Designing a minibinder for a thioredoxin family protein

The target is a thioredoxin family protein from Bacteroidota. Its binding site combines a tryptophan-cysteine-proline-proline stretch with neighboring loops that offer exposed backbone, bordered by arginines and lysines.

Target sequence: MKNYLLLILTVAFTAFISCSQNKSSNEHGWINNYEKGLEIAKQENKHVFLFFTGSDWCPPCKKLHHDVLETPEFEQFAKDNLVLVLMDFPRKPENKLSAEQTKYNKSMSRKFAVRGFPTAVILDKDGKEINRWVGYRPTDLQSTLDKYRDAIK

Starting binder, 65 residues: QDFDYDAFYEEMKKYLNDDDFEKLKDKIAKNFEENGPSFFMMEEEFDEFSDEEFELYIKLYEKYQ

Predicted structure:
Amino acid sequence: MKNYLLLILTVAFTAFISCSQNKSSNEHGWINNYEKGLEIAKQENKHVFLFFTGSDWCPPCKKLHHDVLETPEFEQFAKDNLVLVLMDFPRKPENKLSAEQTKYNKSMSRKFAVRGFPTAVILDKDGKEINRWVGYRPTDLQSTLDKYRDAIK
Amino acid sequence: QDFDYDAFYEEMKKYLNDDDFEKLKDKIAKNFEENGPSFFMMEEEFDEFSDEEFELYIKLYEKYQ
């Protein structure tokens, strides 16, 4: 009994350290699998934010990322309400995804009838599309963020 | 800010022969008409164009946005 208690405490302590180390990841909160995103959204009673982008080449995509998606305001809103799913289409050799992930991302663009970038889709926890936004015309942060908030009301 | 379509195409024309320019312009113009300048078509829509032609499109878009 005491020996099991010590082993359990040691394993739990190691797990906490691992979680703490992972929170500094640049992509924390973004996942690359839609089916996993739906599973998490159902478990946590959240919406899915499905984002199709060309992260290293697409000018309006980079602008949207900088103006909105990197902000503390969006990060807090997403933390409370969204599971973030990234469907990236990079061009630079150093950013190349695996062949498997590239093929998967292309299959998702066909599934959702996405013809280009940026495209943001909000779905409910059952995978029903609530709204989408195609392209990004720079406005103010609150205007863009309010569109996302309104979609999940 | 309105996108200056005429300036964008006139500069693009300087880098391409007439046939290549018209093919590329027709592809880009269809997207601009349907979606406006704030949207980029999937790269696979440009499979008939060289990487150099695609990079020209991105470079000039950034200049005129």

At the outset, a binder loop lies along the site, with Ser38, Phe40 and Met42 making backbone hydrogen bonds to target Tyr136, Phe117 and Arg115, respectively. The binder's fourth helix covers target Trp57, Pro59 and Pro60. All structures and outcomes here are computed predictions about the interface, untested by experiment.

Each variant modifies the current lead, meaning the best design so far, beginning with the starting binder. Replacements are always in the binder.

1. What follows from F40Y with E62M? Loop residue Phe40 rests on target Trp57, Pro59 and Pro60, while Glu62 in the fourth helix meets target Pro59 and forms a salt bridge with target Lys62. Prediction: The variant is far inferior by the score and is dropped. It has no reliable placement on the target. An added hydroxyl in a nonpolar patch or the lost charge pair could be responsible.

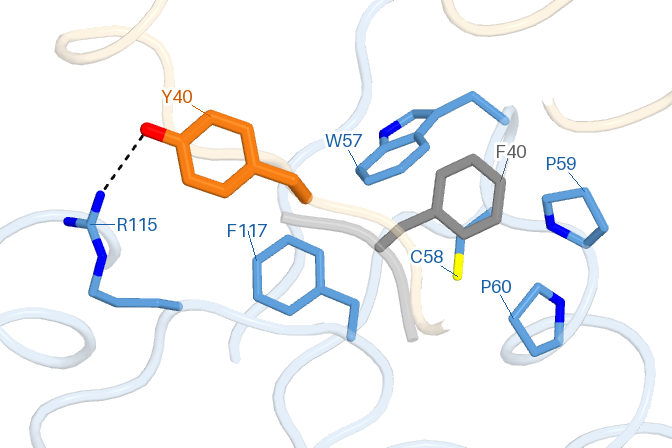
F40Y is shown near target Trp57, Pro59, Pro60 and Phe117, with the old side chain gray, the new one orange and target residues blue. In every panel, a dashed line is a polar contact in that particular model; the text follows the consensus of the predictions, so the two can differ.

2. How does M42S with E55K fare? Loop residue Met42 lies against target Phe89, Arg115, Gly116 and Phe117, and Glu55 in the fourth helix pairs with target Arg91. Prediction: Predicted binding is weaker, so the starting binder stays. No dependable complex emerges. Serine offers little nonpolar surface and lysine brings positive charge toward an arginine, either of which may hurt.

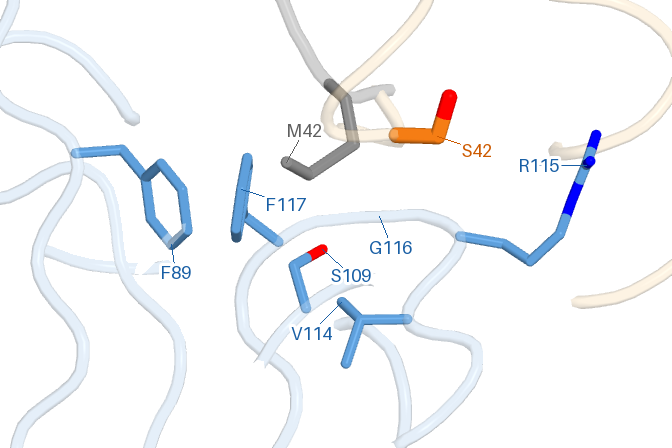
M42S is shown with target Phe89, Arg115, Gly116 and Phe117.

3. What happens with E34D and F39D? Glu34 in the second helix grazes target Arg115, while loop residue Phe39 spans target Arg115 to Phe117, Val134 and Gly135. Prediction: The variant underperforms in silico and is set aside. Its position is uncertain, but burying aspartate against a largely uncharged surface would plausibly be costly.

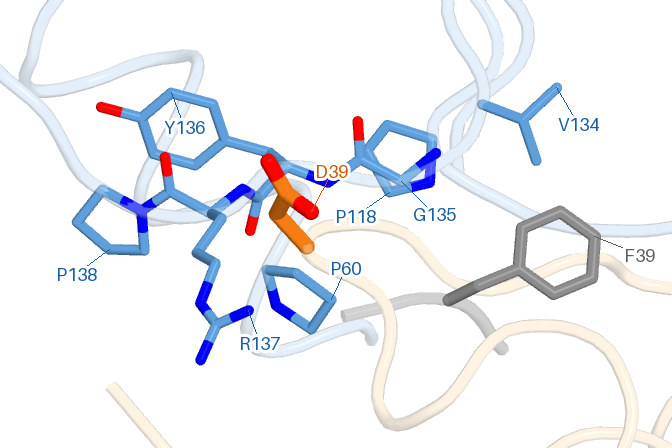
F39D is laid onto the earlier design's pose near target Val134, Gly135 and Tyr136.

4. What do E22K, N31H and M41A do together? Glu22 and Asn31 in the second helix make no lasting target contact, and loop residue Met41 only brushes target Trp57, Arg115 and Gly116. Prediction: The variant is superior by the score and becomes the current lead. Lys22 stays off the interface and His31 skims target Arg115 and Gly116, but the pose shifts. Ala41 nestles against target Val114 through Phe117 and bonds to the backbone of target Arg115. Binder Pro37 takes over from Ser38 in bonding to target Tyr136, and binder Phe39 occupies Phe40's former place. A small side chain at 41 may let the loop slide along by a residue, though this variant does not isolate it.

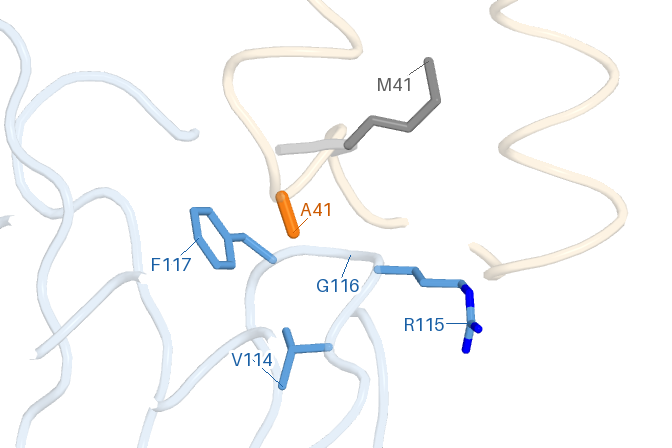
M41A is shown with target Val114, Arg115, Gly116 and Phe117.

5. How does E44W alone compare? Glu44, in the third helix, forms a salt bridge with target Arg110. Prediction: Predicted binding is much weaker, and Glu44 is kept. Tryptophan reaches target Phe89 and Lys106, but the pose moves and the bond to target Tyr136 reverts from binder Pro37 to Ser38. The new bulk apparently cannot repay the lost charge pair and the disturbed loop.

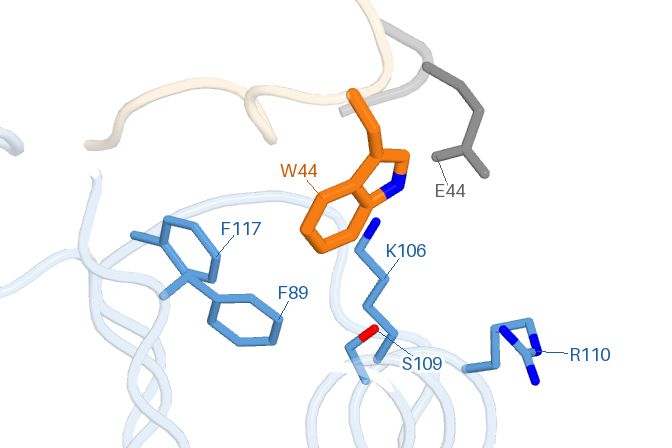
E44W is shown with target Phe89, Lys106 and Arg110.

6. What comes of P37L, E44D and E45Y? Loop residue Pro37 lies along target Gly135 to Arg137. In the third helix, Glu44 pairs with target Arg110 and Glu45 grazes target Arg115. Prediction: The variant is less likely to bind, by the model, and is discarded. Leu37 makes only glancing contact, while Asp44 and Tyr45 hold none. Binder Asp2 gains a salt bridge to target Arg137 and binder Asn35 meets target Arg115, but binder Glu62 loses its salt bridge. Proline's rigidity and glutamate's reach may both matter.

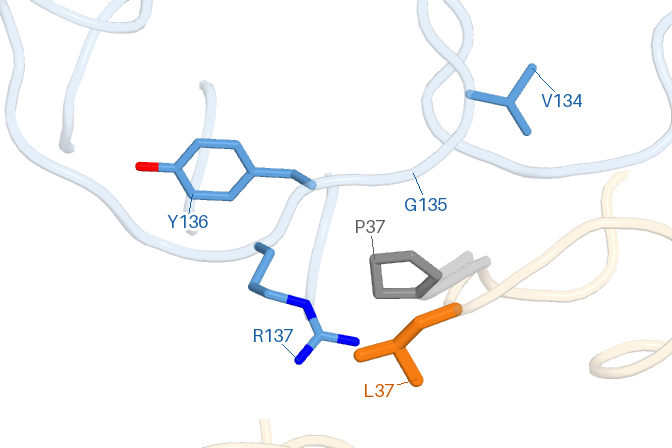
P37L is shown with target Gly135, Tyr136 and Arg137.

7. What is expected of F40Q with E43D? Phe40 now only skims target Trp57, Arg115 and Phe117, and Glu43 in the third helix pairs with target Lys106. Prediction: The variant underperforms heavily in silico, leaving the current lead in place. No trustworthy pose is found. Aspartate may be too short for the salt bridge, or glutamine may alter the loop's shape.

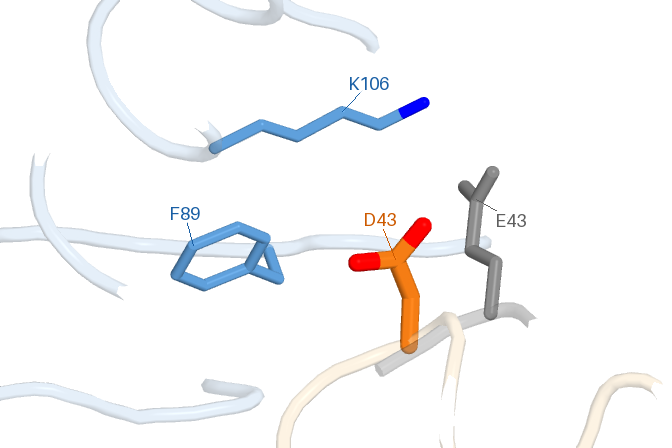
E43D is laid onto the earlier design's pose near target Phe89 and Lys106.

8. How do H31R, A41L and Y61F fare? His31 brushes target Arg115 and Gly116, Ala41 fits against target Val114 through Phe117, and Tyr61 in the fourth helix covers target Pro59 and Pro60. Prediction: The variant is far inferior by the score and is not kept. The model cannot place it reliably. Leucine could crowd the backbone pairing, although arginine's charge or the missing tyrosine hydroxyl could also contribute.

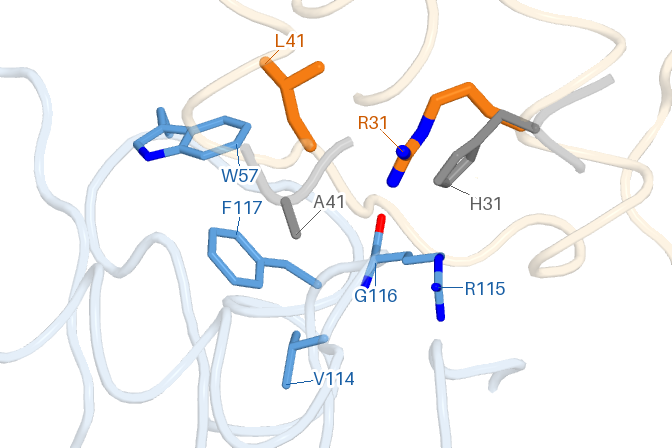
A41L and H31R are laid onto the earlier design's pose near target Val114 through Phe117.

9. What about A41M, F46L and Y61M? Ala41 bonds to the backbone of target Arg115, Phe46 in the third helix leans on target Trp57, and Tyr61 covers target Pro59 and Pro60. Prediction: Predicted binding is much weaker, and the current lead stands. The bound arrangement is unresolved. Bulk at 41 is again a suspect, as is the removal of aromatic rings from the interface.

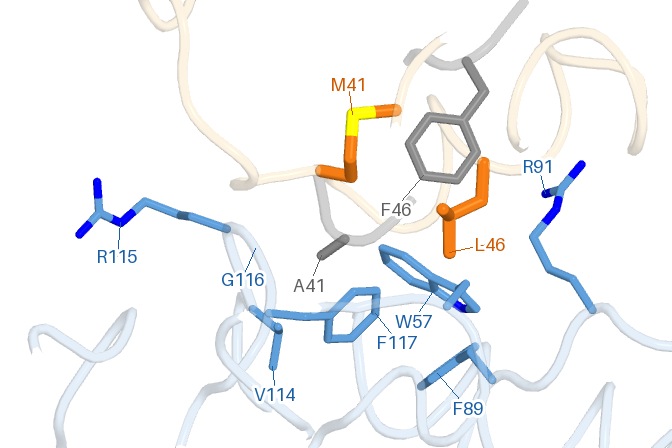
A41M and F46L are shown with target Trp57, Arg91, Arg115 and Phe117.

10. What does F39M do alone? Phe39 sits on target Trp57, Pro59 and Pro60, with a backbone hydrogen bond to target Phe117. Prediction: The variant outperforms the current lead in silico and replaces it. Met39 keeps those contacts and adds target Cys58, although binder Glu62 loses its salt bridge to target Lys62. A flexible, sulfur-containing chain probably follows this surface more closely than a rigid ring.

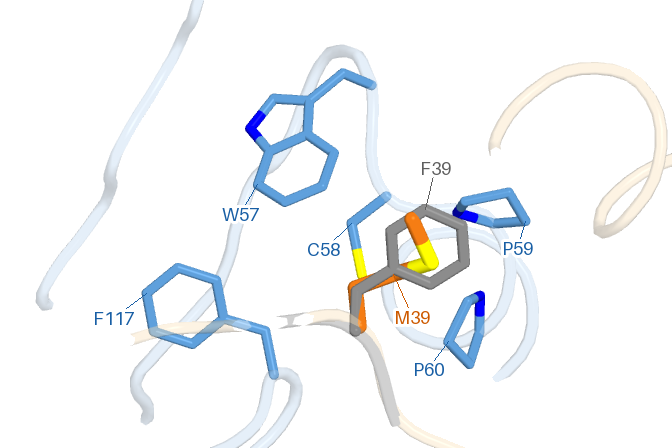
F39M is shown with target Trp57, Cys58, Pro59, Pro60 and Phe117.

11. How does Y5R with E62Y compare? Tyr5 in the first helix lightly touches target Arg137, and Glu62 rests against target Pro59. Prediction: The variant is much less likely to bind, by the model, and is dropped. With no settled pose, repulsion between arginines and crowding by the new ring are only possible explanations.

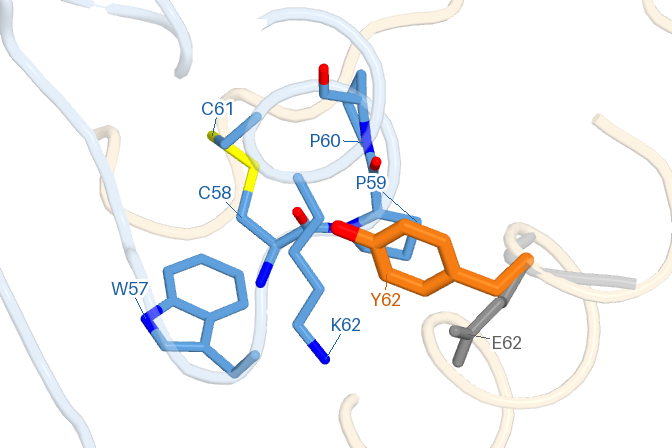
E62Y is laid onto the earlier design's pose near target Pro59 and Lys62.

12. What results from F3M with E55K? Phe3, near the binder's amino terminus, grazes target Arg137, and Glu55 now only brushes target Arg91. Prediction: The variant is inferior by the score, so neither replacement is kept. Neither new residue holds a target contact, though binder Asp2 gains a salt bridge to target Arg137. Lysine may be unwelcome near target Arg91, but these marginal contacts explain little.

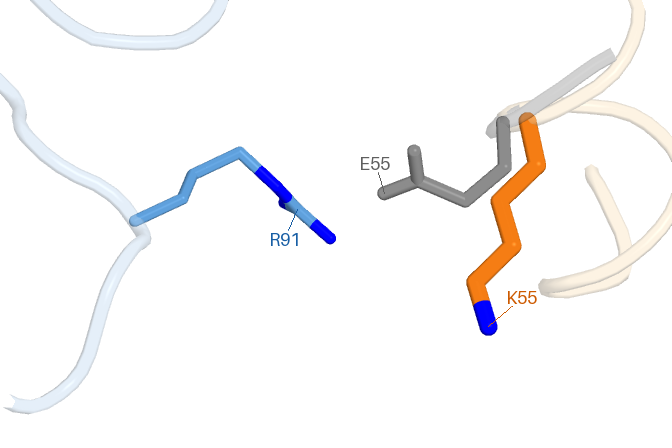
E55K is shown with target Arg91.

13. What happens with E43Q and E62L? Glu43 pairs with target Lys106, and Glu62 lies against target Pro59. Prediction: Predicted binding is far weaker, and both glutamates stay. No convincing complex forms in the model. Each replacement removes a negative charge facing a positively charged rim, which may account for the decline.

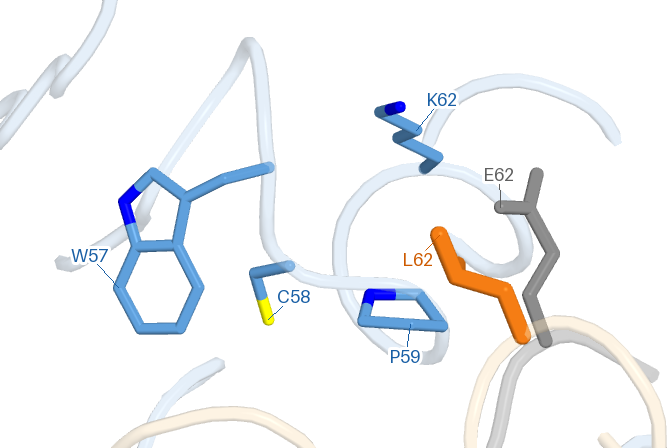
E62L is laid onto the earlier design's pose near target Pro59 and Lys62.

14. How do N35Q and F40P fare? Asn35 in the second helix skims target Arg115 and Val134, while Phe40 brushes target Trp57, Arg115 and Phe117. Prediction: The variant is more likely to bind, by the model, and becomes the current lead. Gln35 settles against target Arg115, while Pro40 remains peripheral. Binder Pro37 and Ser38 gain contact with target Gly135 and Phe117, respectively, and binder Glu45 pairs with target Arg115. Proline may stiffen the loop in a useful shape, or glutamine's extra reach may help.

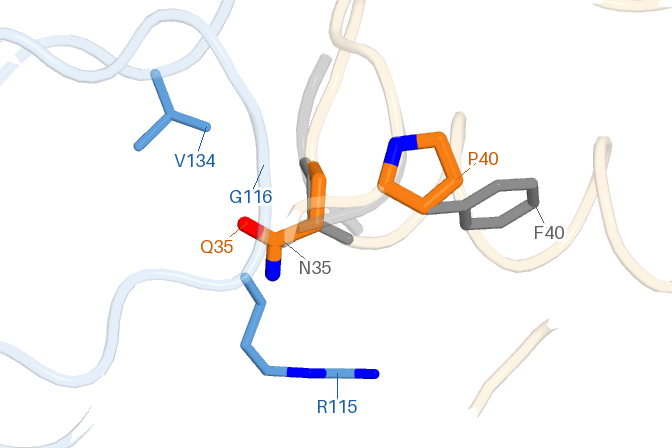
N35Q and F40P are shown with target Arg115, Gly116 and Val134.

15. What does M39L do alone? Met39 touches target Trp57, Cys58, Pro59 and Pro60 and bonds to the backbone of target Phe117. Prediction: The variant underperforms in silico, so methionine stays. Leucine keeps all of these except target Cys58, and binder Glu34 and Glu45 lose salt bridges to target Arg115. Phenylalanine also lacks the cysteine contact, which suggests that a long, unbranched chain fits best.

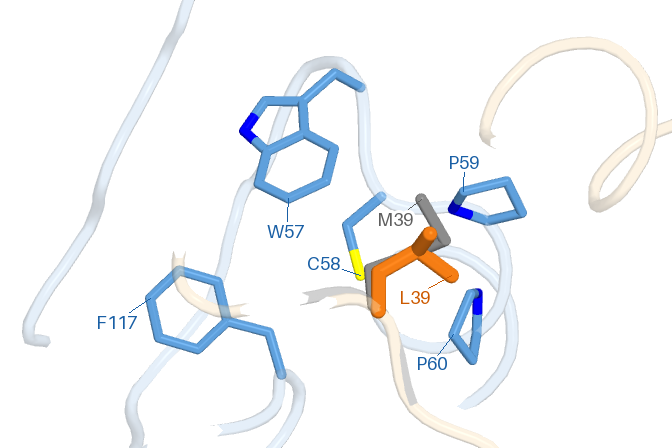
M39L is shown with target Trp57, Cys58, Pro59, Pro60 and Phe117.

16. What comes of Y61R with E62F? Tyr61 covers target Pro59 and Pro60, and Glu62 also meets target Pro59. Prediction: The variant is far inferior by the score and is set aside. Its placement is unreliable. Aromatic rings stack well on prolines, so losing the ring at 61 may be costly, as may making this helix more positive near target Lys62.

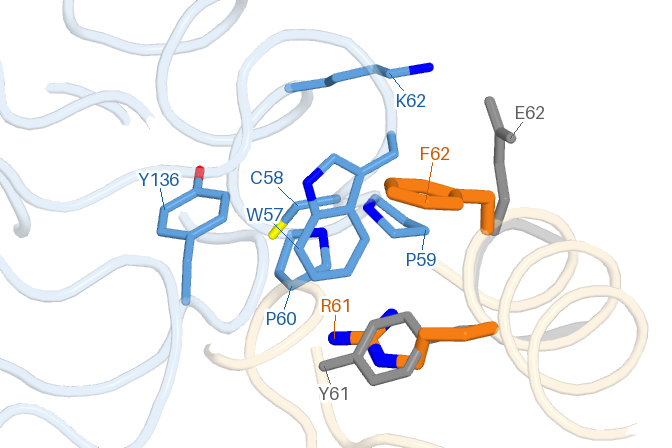
E62F and Y61R are laid onto the earlier design's pose near target Pro59, Pro60 and Lys62.

17. How does Q35N with F46Q compare? Gln35 rests on target Arg115, while Phe46 no longer has a persistent target contact. Prediction: Predicted binding is stronger, and the variant becomes the current lead. Gln46 lies against target Trp57 and hydrogen bonds to target Arg91, and binder Met42 gains contact with target Arg115. The restored Asn35 touches only lightly, and the contacts that binder Pro37, Ser38 and Glu45 gain in variant 14 disappear. A polar partner for the arginine plausibly outweighs those losses, though neither replacement is tested alone.

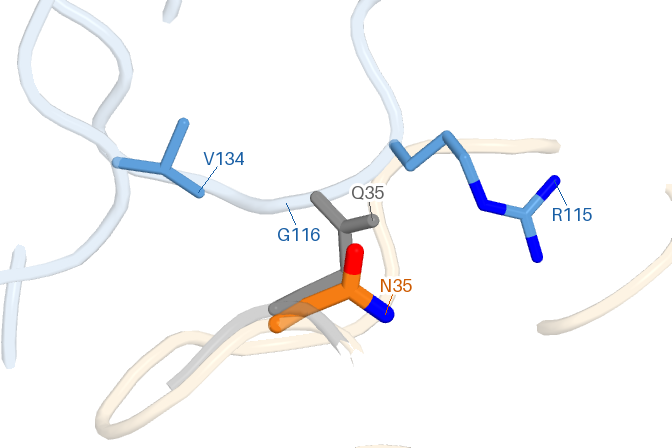
Q35N is shown with target Arg115, Gly116 and Val134.

18. What follows from E43R, F54Y and E62Y? Glu43 pairs with target Lys106, Phe54 in the fourth helix lies against target Trp57 and Arg91, and Glu62 meets target Pro59. Prediction: The variant is much less likely to bind, by the model, and is discarded. Arg43 sits near the like charge of target Arg115, and Tyr54 retains only target Trp57. Tyr62 keeps the proline contact and hydrogen bonds to target Lys62. Binder Ala41 and Met42 lose some packing, and binder Gln46 loses its bond to target Arg91. Charge reversal is a likely contributor, but the added tyrosines may share the blame.

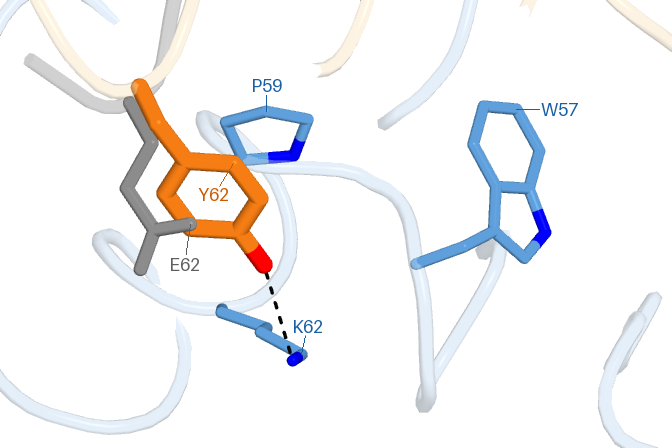
E62Y is shown with target Trp57, Pro59 and Lys62.

The best design overall is variant 17, which is far superior to the starting binder by the score and has a confidently predicted interface. It carries E22K, N31H, F39M, F40P, M41A and F46Q.

Final sequence: QDFDYDAFYEEMKKYLNDDDFKKLKDKIAKHFEENGPSMPAMEEEQDEFSDEEFELYIKLYEKYQ

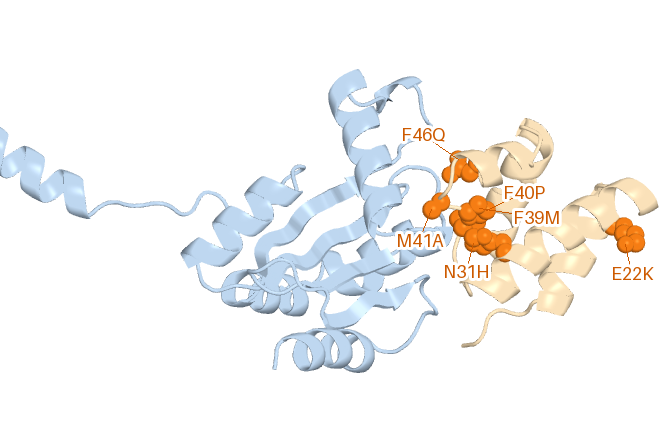
The final complex is shown with the target pale blue, the binder pale orange and side chains that differ from the start as orange spheres.

The predictions favor a binder loop that pairs backbone to backbone with the target, joining binder Pro37, Met39 and Ala41 to target Tyr136, Phe117 and Arg115, respectively. The clearest side-chain preference is methionine at 39, which reaches target Cys58 and outperforms phenylalanine and leucine in single replacements. A small residue at 41 and prolines at 37 and 40 also appear favorable, on evidence from combined replacements.

Around that loop, the favored design covers target Trp57, Pro59 and Pro60 with the largely nonpolar binder residues Phe54, Ile58 and Tyr61, while binder Gln46 offers target Arg91 a polar partner. At the rim, binder Glu43 and Asp2 pair with target Lys106 and Arg137, and binder Gln65 hydrogen bonds to the backbone of target Pro59.

The predictions argue against tryptophan at binder position 44 and, less directly, against aspartate at 39, bulk at 41, positive charge at 43 or 55, and replacing Tyr61. Every variant that replaces binder Glu43 or Glu62 is far inferior by the score, always alongside other changes, so keeping both is the cautious choice, even though the Glu62 salt bridge itself appears dispensable.